Antibody substitutions against an actinomycete phosphopantetheine-binding protein

The starting design is an antibody Fv that sits across a largely acidic face of its target, a phosphopantetheine-binding protein from Actinomycetes. All structures and binding effects described here come from computation, not measurement. Residues are numbered sequentially along each chain.

Target: MNAPPSTSEDRQLTVDALRRAVPGLVPEDLDDLADADPLRERLELDSLDFLAFAETLAATARVRIDETDYPDLATLGSCVAFLHRRRASTP

Starting design: VH: EVQLVQSGAEVKKPGSSVKVSCKASGYGYTIKGIHWVRQAPGQSLEWIGYISSKFNMIDYNQKFKNRATLTVDNPTNTAYMELSSLRSEDTAFYYCVNVKNKKAYWGQGTLVTVSS VL: DIQLTQSPSTLSASVGDRVTITCRASESISRGSKNLLTWFQQKPGKAPKLLMYAASTLQSGVPSRFSGSGSGTEFTLTISSLQPDDFATYYCQQYYQLPRSFGQGTKVEVK

In silico complex, binder last:
């Protein structure tokens, strides 16, 4: 509770948003996901899936995400880095 | 090839708890995620939940959320499912299931019988 | 929660018969062109065996007499020519959302 956001916490938020937003996304595919893997290709996300993911991530992580941010959400690692920046600056 | 070996059958009284173990082995395999499913004798399957040790991710079927506890012990490569406040309708075969490379690997099943 | 209802509950058949089992979902379990349904076979005293996923994609080692079709809320499993090894109970299962759910089963038994 009280600790600043961690990369482990940011990773969990990203995985949770994927699971909530994308129907049929099996947990095992997420467990095998490497930080550098392209999310859209690796998880076979279409544009609606990605939009739902971004919206869910913004809501659950309590950060603002605009479409200009979408390139920063290309991989699990970049999502973690993005959240670290945005959540660390949010009071 | 993944092999899941579960603990033995148990006979329990109503109101008690049971903890079923599921040890994974196989060439190069470490448990990352396990589903738990049960089947009452002569009836269909019912999903209990899923646990992933990689992301500390636990999903429960809401029916069991207050009574089921899923854990993984990484050093022993063993998953556990504990069900508390047992009732007669909890009598069932309990299975652990791992899905890898689009294949499902089931444990042999553990019969839990709840009777007075 | 998504309910799956199979029909029939029990089916009596002879070797060589064409067998069709239906699974109906209470709401769509399709995402785009993907149909998020699995079929399992279970024999007494054994854990279920995966037959196919994505409604129609056969698991490796499953005989070609098994086939699946359907989309949205209506799915079928067909055995084109029943063999003695096929007398078993069959379950559909959706993986569209949590909780995962299963149909009540269809027992295929000797006529």
């Amino acid at each position: 509770m009280n600790a600043p956001p961690s990369t482990s916490e940011d990773r969990q938020l990203t995985v949770d948003a994927l699971r909530r937003a994308v129907p049929g996304l099996v947990p095992e595919d997420l467990d095998d996901l490497a930080d550098a893997d392209p999310l859209r290709e690796r998880l076979e996300l279409d544009s609606l899936d990605f939009l739902a993911f971004a919206e869910t991530l913004a809501a659950t992580a309590r950060v603002r995400i605009d479409e200009t941010d979408y390139p920063d959400l290309a991989t699990l690692g970049s999502c973690v880095a993005f959240l670290h920046r945005r959540r660390a600056s949010t009071p | 090839e993944v092999q899941l070996v579960q603990s033995g059958a148990e006979v329990k009284k109503p109101g008690s708890s049971v903890k079923v173990s599921c040890k994974a082995s196989g060439y190069g395999y470490t448990i990352k995620g396990i589903h738990w499913v049960r089947q009452a004798p002569g009836q269909s399957l019912e999903w209990i939940g899923y646990i992933s040790s990689k992301f500390n991710m636990i999903d429960y079927n809401q029916k069991f959320k207050n009574r089921a506890t899923l854990t993984v012990d990484n050093p022993t490569n063993t998953a556990y499912m504990e069900l508390s406040s047992l009732r007669s309708e909890d009598t069932a075969f309990y299975y652990c299931v791992n899905v890898k490379n689009k294949k499902a690997y089931w444990g042999q099943g553990t019969l839990v019988t709840v009777s007075s | 929660d998504i309910q799956l209802t199979q029909s029939p509950s029990t089916l009596s058949a002879s070797v060589g018969d064409r067998v069709t089992i239906t699974c109906r979902a209470s709401e769509s379990i399709s995402r785009g062109s993907k149909n998020l349904l699995t079929w399992f076979q279970q024999k007494p005293g054994k854990a279920p065996k995966l037959l196919m996923y994505a409604a129609s994609t056969l698991q490796s080692g499953v005989p070609s007499r098994f086939s699946g079709s359907g989309s949205g809320t209506e799915f079928t499993l067909t055995i084109s020519s029943l063999q003695p090894d096929d007398f078993a109970t069959y379950y559909c299962q959706q993986y569209y959302q949590l909780p995962r759910s299963f149909g009540q089963g269809t027992k295929v038994e000797v006529k």

Heavy-chain CDR-H2 lies against the target's helices. Its F55 and M57 cover target V15, its Y50, S52 and K54 surround target D31, and its D59 pairs with target R19. The light chain rests on the target loop at P23 and G24 and reaches toward target E44 and D49. Each trial is compared with the parent sequence, meaning the best design so far.

1. If heavy-chain K54→Y/M57→E and light-chain L36→A were the only differences from the parent sequence, would predicted binding remain the same? Result: No, it would decrease. In the parent sequence, these positions respectively hydrogen-bond to the target's D31 backbone, pack against target V15 and R19, and touch target G24. The variant has no reliable pose; lost nonpolar packing may contribute.

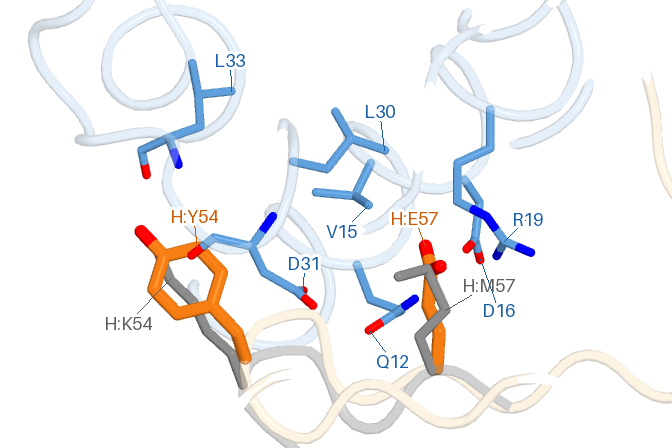
Heavy-chain M57→E/K54→Y, laid onto the earlier pose near target V15, R19 and D31, with old side chains gray, new ones orange and target residues blue. Dashes in these pictures mark polar contacts in a single prediction; the discussion ignores those that don't recur across predictions.

2. Are heavy-chain Y50→L/F55→W and light-chain Y96→E expected to keep, gain or lose binding? Result: They are likely to lose it. Leucine cannot make heavy-chain Y50's hydrogen bond to target D31, tryptophan may crowd the site by target V15 and L30, and glutamate replaces a ring resting on target P23. With the placement uncertain, these remain inferences.

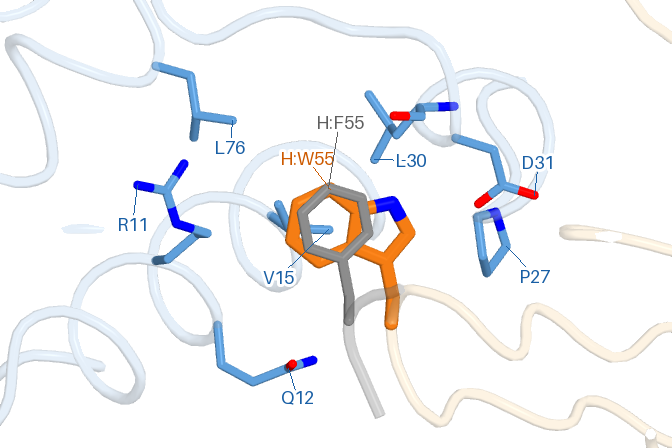
Heavy-chain F55→W among target R11, V15, L30 and D31.

3. How would you characterise the predicted effect of heavy-chain D59→E and light-chain R31→G? Result: Unfavourable, as binding suffers. Both original residues form salt bridges, with target R19 and D49 respectively. Glutamate keeps the charge but changes its reach, while glycine also gives up side-chain packing on target P23. No dependable pose emerges.

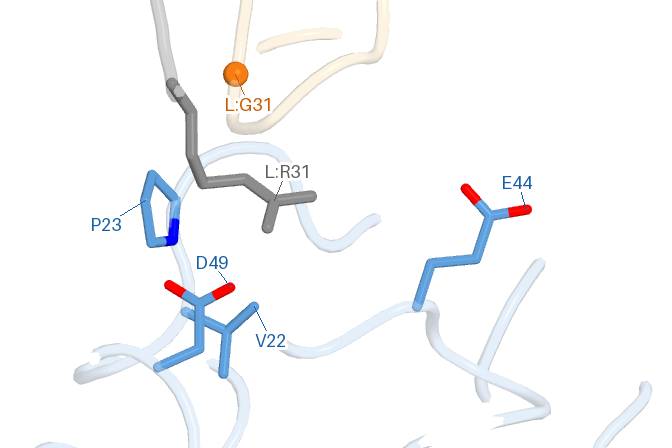
Light-chain R31→G beside target P23 and D49.

4. Could heavy-chain Y50→G and light-chain R100→F cost the binder some grip? Result: Yes, the modelled grip loosens. Glycine removes a tyrosine that lies on target P27 and hydrogen-bonds to target D31, whereas the replaced arginine only grazes the target. The tyrosine is the likelier loss, but the variant's pose is unresolved and neither substitution is isolated.

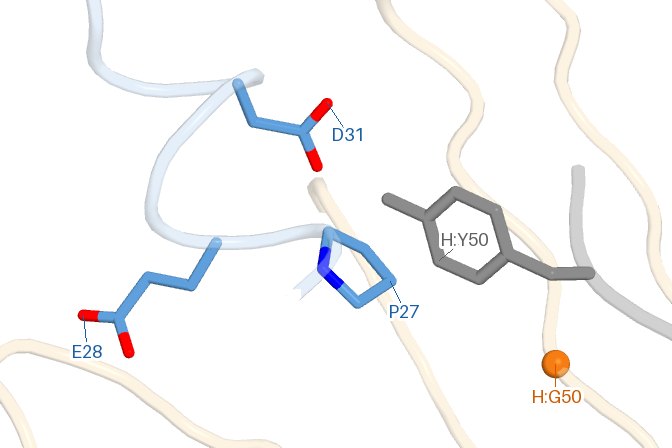
Heavy-chain Y50→G near target P27, E28 and D31.

5. Suppose someone swapped in heavy-chain K54→L. Would that be an upgrade for predicted binding? Result: No, a downgrade. Lysine packs against target D31 and hydrogen-bonds to its backbone; with leucine, the complex cannot be placed reliably. This lone substitution suggests that the acidic surroundings suit a long, positive hydrogen-bond donor.

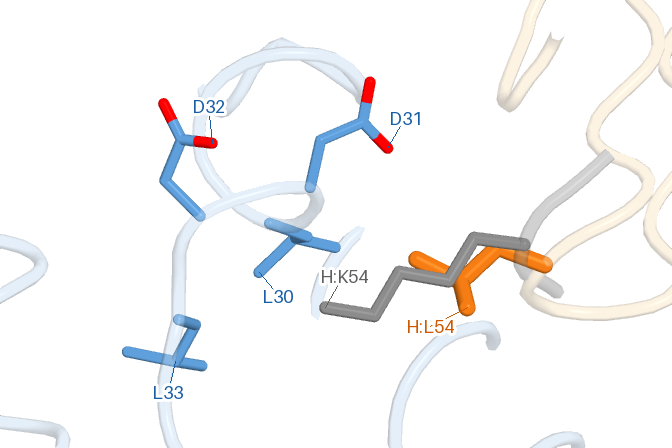
Heavy-chain K54→L beside target D31, D32 and L33.

6. Can heavy-chain F55→P and light-chain R31→D/K34→S be regarded as beneficial for engaging the target? Result: No, they are predicted to be detrimental. Proline removes the ring covering target V15 and L30, while the light chain gives up its salt-bridge partners for target D49 and E44. The new aspartate may also repel that patch. No convincing pose is found, so the original sequence remains the parent.

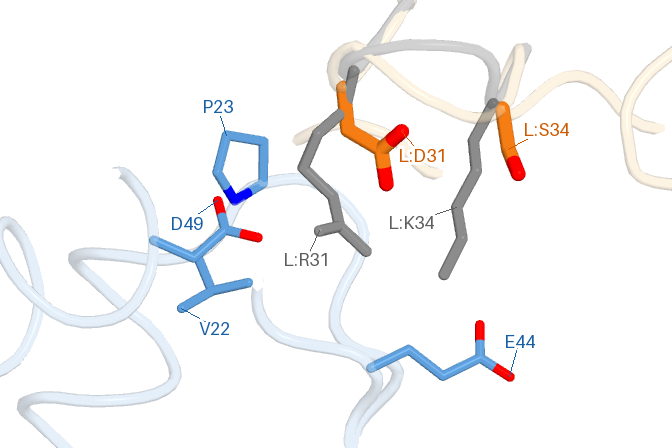
Light-chain R31→D/K34→S, laid onto the earlier pose near target P23, E44 and D49.

7. If only light-chain G32→R/R100→Y were changed, would predicted binding remain the same? Result: No, it would increase. Where glycine made no lasting contact, arginine forms salt bridges with target D46 and D49 and packs on target L48. Tyrosine lightly brushes target L25, V26 and P27. Charge pairing is a plausible cause, though the credit cannot be divided. Both substitutions enter the parent sequence.

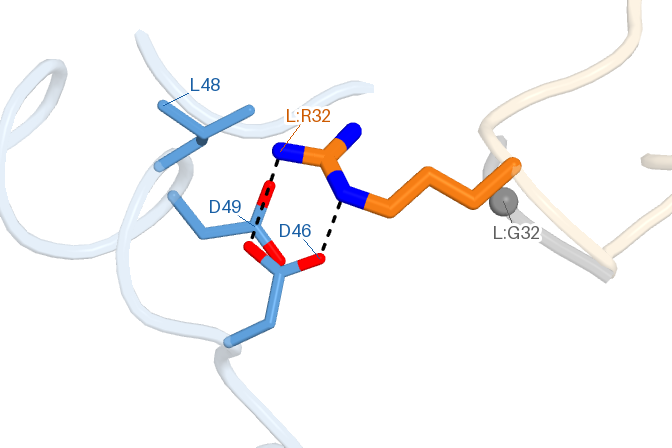
Light-chain G32→R with target D46, L48 and D49.

8. Would you expect light-chain Y95→G/Y96→N to keep, gain or lose binding? Result: It is likely to lose binding. In the parent sequence, light-chain Y95 skims target G24 and V26, while Y96 packs on target P23 and shares a backbone hydrogen bond with G24. Removing both rings probably leaves this loop poorly supported, and the pose becomes uncertain.

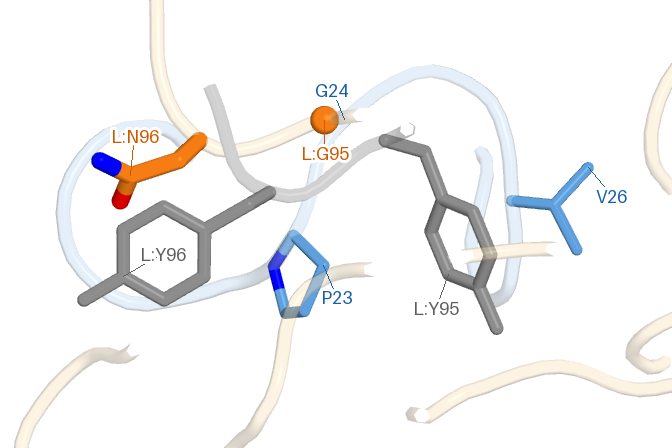
Light-chain Y95→G/Y96→N near target P23, G24 and V26.

9. What is the predicted effect of heavy-chain N56→I and light-chain Y96→F? Result: Neutral, with binding about unaltered. Isoleucine only grazes target Q12, where asparagine had a backbone hydrogen bond. Phenylalanine keeps the packing on target P23, though the backbone bond to target G24 disappears. The ring may matter more than its hydroxyl. The parent sequence stays.

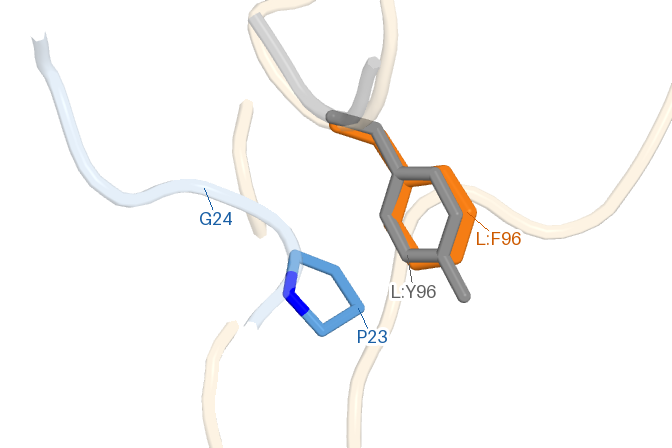
Light-chain Y96→F beside target P23 and G24.

10. Could light-chain Y100→H weaken the binder's hold? Result: Yes, the hold is predicted to loosen. Tyrosine's faint contacts with target L25, V26 and P27 vanish, and light-chain R31 loses its hydrogen bond to the target's P23 backbone. The larger ring may help seat neighbouring loops despite making little contact itself.

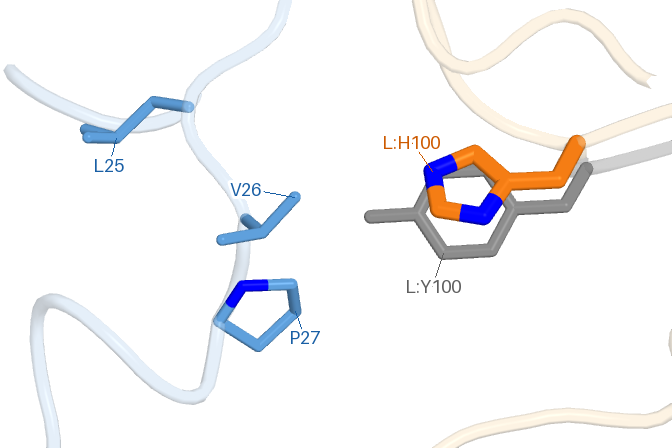
Light-chain Y100→H near target L25, V26 and P27.

11. Suppose heavy-chain M57→W and light-chain R31→Y were swapped in. Would that be an upgrade? Result: Yes, a predicted upgrade. Tryptophan keeps methionine's packing on target V15 and R19 and extends it to P27 and L30. Tyrosine stays on target P23, trading arginine's backbone bond there and its salt bridge to target D49 for packing and a hydrogen bond with D49. Broader packing may outweigh these losses and that of light-chain K34's bridge to target E44. Both substitutions are carried forward.

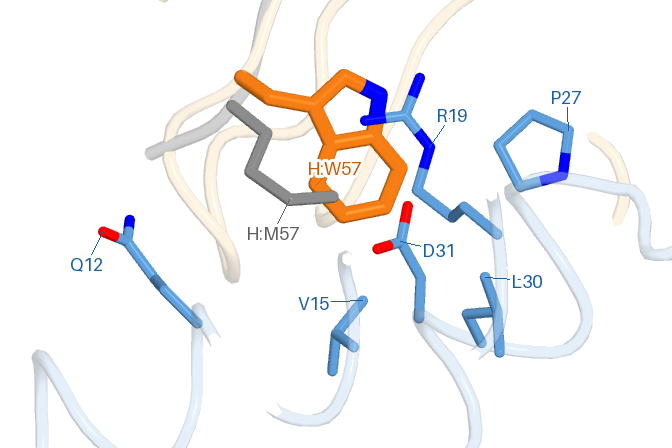
Heavy-chain M57→W among target V15, R19, P27 and L30.

12. Can heavy-chain K54→R be regarded as beneficial for engagement? Result: Yes, it is predicted to be beneficial. Like lysine in the parent sequence, arginine packs on target D31 and hydrogen-bonds to the backbone of target D31 and L33. It also approaches the like-charged target R11, so the contacts do not explain the gain. Arginine joins the parent sequence.

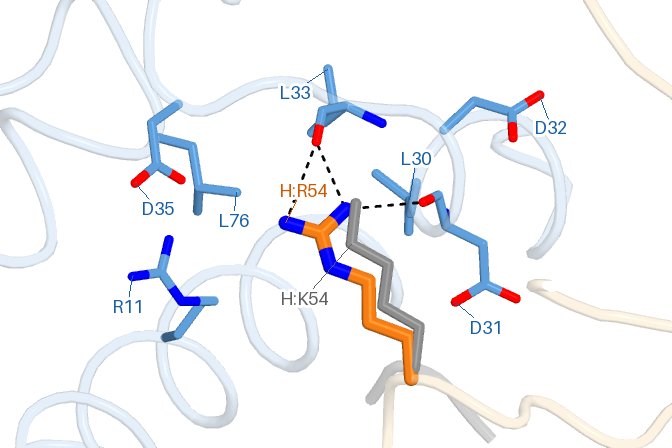
Heavy-chain K54→R near target R11, D31, L33 and D35.

13. If heavy-chain N56→G and light-chain K34→T were the only differences, would predicted binding hold steady? Result: No, it would decrease. Glycine gives up asparagine's hydrogen bonds and packing with target Q12. Threonine loses the salt bridge that lysine by now makes with target D49. Packing shifts elsewhere, including light-chain R32 from target L48 to D46, apparently without compensating.

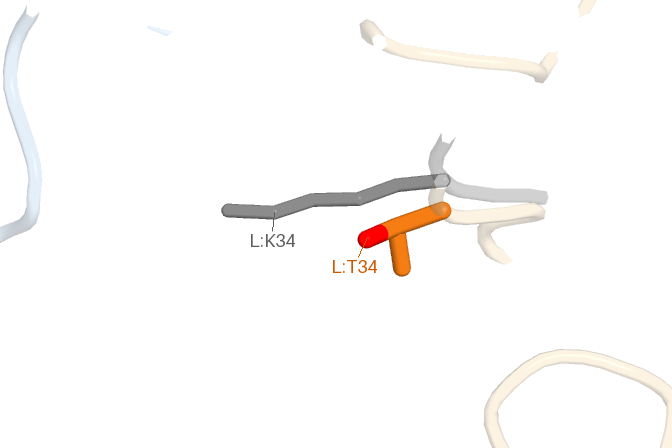
Light-chain K34→T, with the old binder laid onto the new pose and no target residue near enough to draw.

14. Are heavy-chain V99→H and light-chain Y100→W expected to keep, gain or lose binding? Result: They are likely to keep it. Histidine adds hydrogen bonds to valine's packing on target E28 and reaches target V26, while tryptophan rests more firmly on target P27. Heavy-chain K102 gains a salt bridge to target E44, but packing by heavy-chain W57 on target L30 and light-chain Y95 on target V26 is lost. These changes may cancel, and the parent sequence is retained.

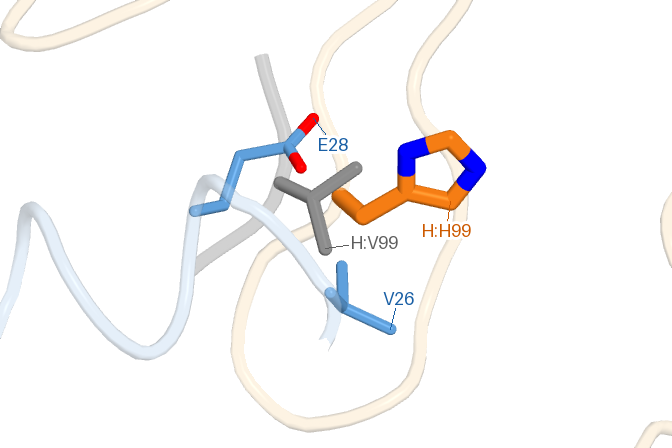
Heavy-chain V99→H beside target V26 and E28.

15. How would you characterise the predicted effect of light-chain Y31→E/K34→Y/Y100→D? Result: Strongly unfavourable, as binding suffers greatly. Glutamate still packs on target P23, tyrosine reduces the salt bridge with target D49 to a hydrogen bond, and aspartate loses touch with target V26 and P27. Adding acids while removing a lysine probably creates repulsion against this acidic face.

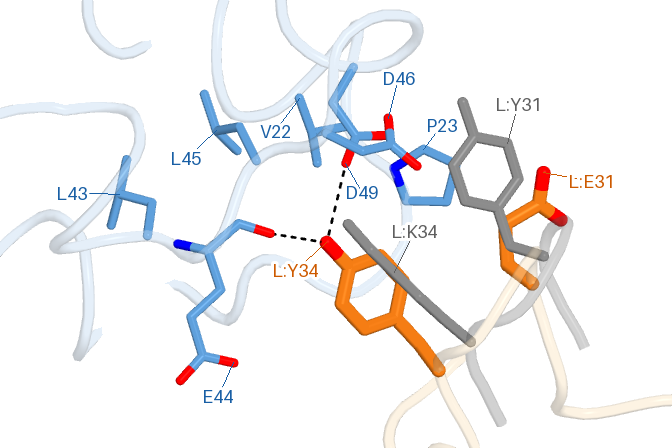
Light-chain K34→Y/Y31→E near target P23, E44, D46 and D49.

16. Could heavy-chain N56→E/W57→M and light-chain L98→F cost the binder some grip? Result: No, the modelled grip tightens. Glutamate keeps only the backbone hydrogen bond to target Q12, and methionine covers a smaller patch than tryptophan, at target Q12 and V15. Phenylalanine packs on target P27, where leucine merely brushed target R19. Heavy-chain F55 gains contacts with target Q12 and L76, and heavy-chain Y50 bonds to the target's E28 backbone, although light-chain K34 loses target D49. The interface may settle better overall; all three substitutions are kept.

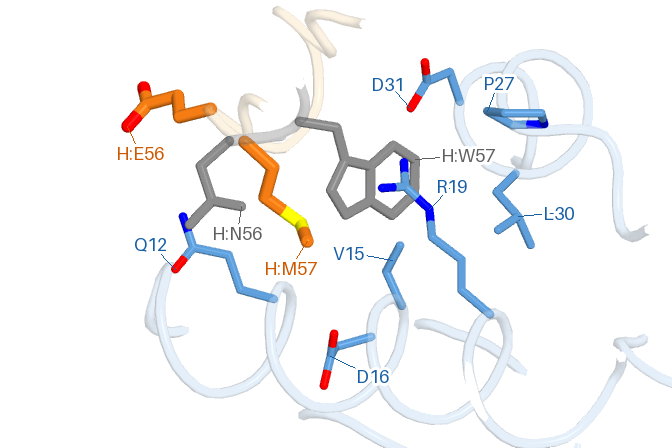
Heavy-chain W57→M/N56→E near target Q12, V15 and R19.

The best design comes from trial 16 and is predicted to bind far better than the start, with a confidently modelled interface. It carries heavy-chain K54→R/N56→E and light-chain R31→Y/G32→R/L98→F/R100→Y, with methionine restored at heavy-chain 57.

Final design: VH: EVQLVQSGAEVKKPGSSVKVSCKASGYGYTIKGIHWVRQAPGQSLEWIGYISSRFEMIDYNQKFKNRATLTVDNPTNTAYMELSSLRSEDTAFYYCVNVKNKKAYWGQGTLVTVSS VL: DIQLTQSPSTLSASVGDRVTITCRASESISYRSKNLLTWFQQKPGKAPKLLMYAASTLQSGVPSRFSGSGSGTEFTLTISSLQPDDFATYYCQQYYQFPYSFGQGTKVEVK

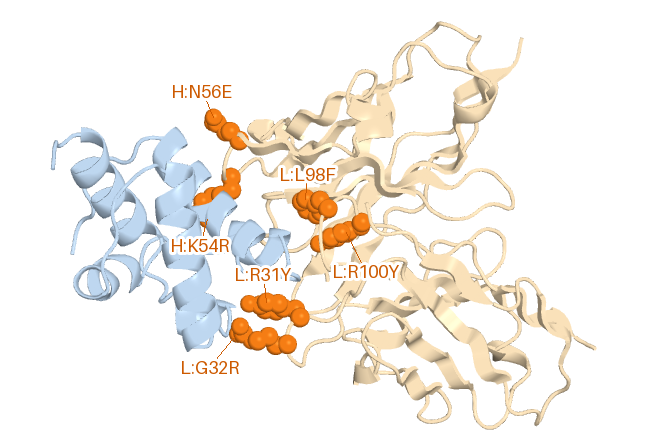
The whole final complex, with the target pale blue, the binder pale orange and side chains that differ from the start as orange spheres.

On the heavy chain, the predictions favour hydrogen-bond donors around target D31: Y50, S52 and especially arginine at 54, which in the final model also pairs with target D35. They favour nonpolar cover for target V15 and L30, from F55 and methionine or tryptophan at 57, with D59 opposite target R19.

On the light chain, they favour aromatic rings at 31, 95, 96 and 98 along the target's P23 to P27 stretch, tyrosine or possibly tryptophan at 100, and arginine at 32 facing target D46 and D49. They argue against leucine at heavy-chain 54 and histidine at light-chain 100. Less certainly, since those substitutions came in groups, they argue against stripping rings from the interface or placing light-chain acids against this already acidic target.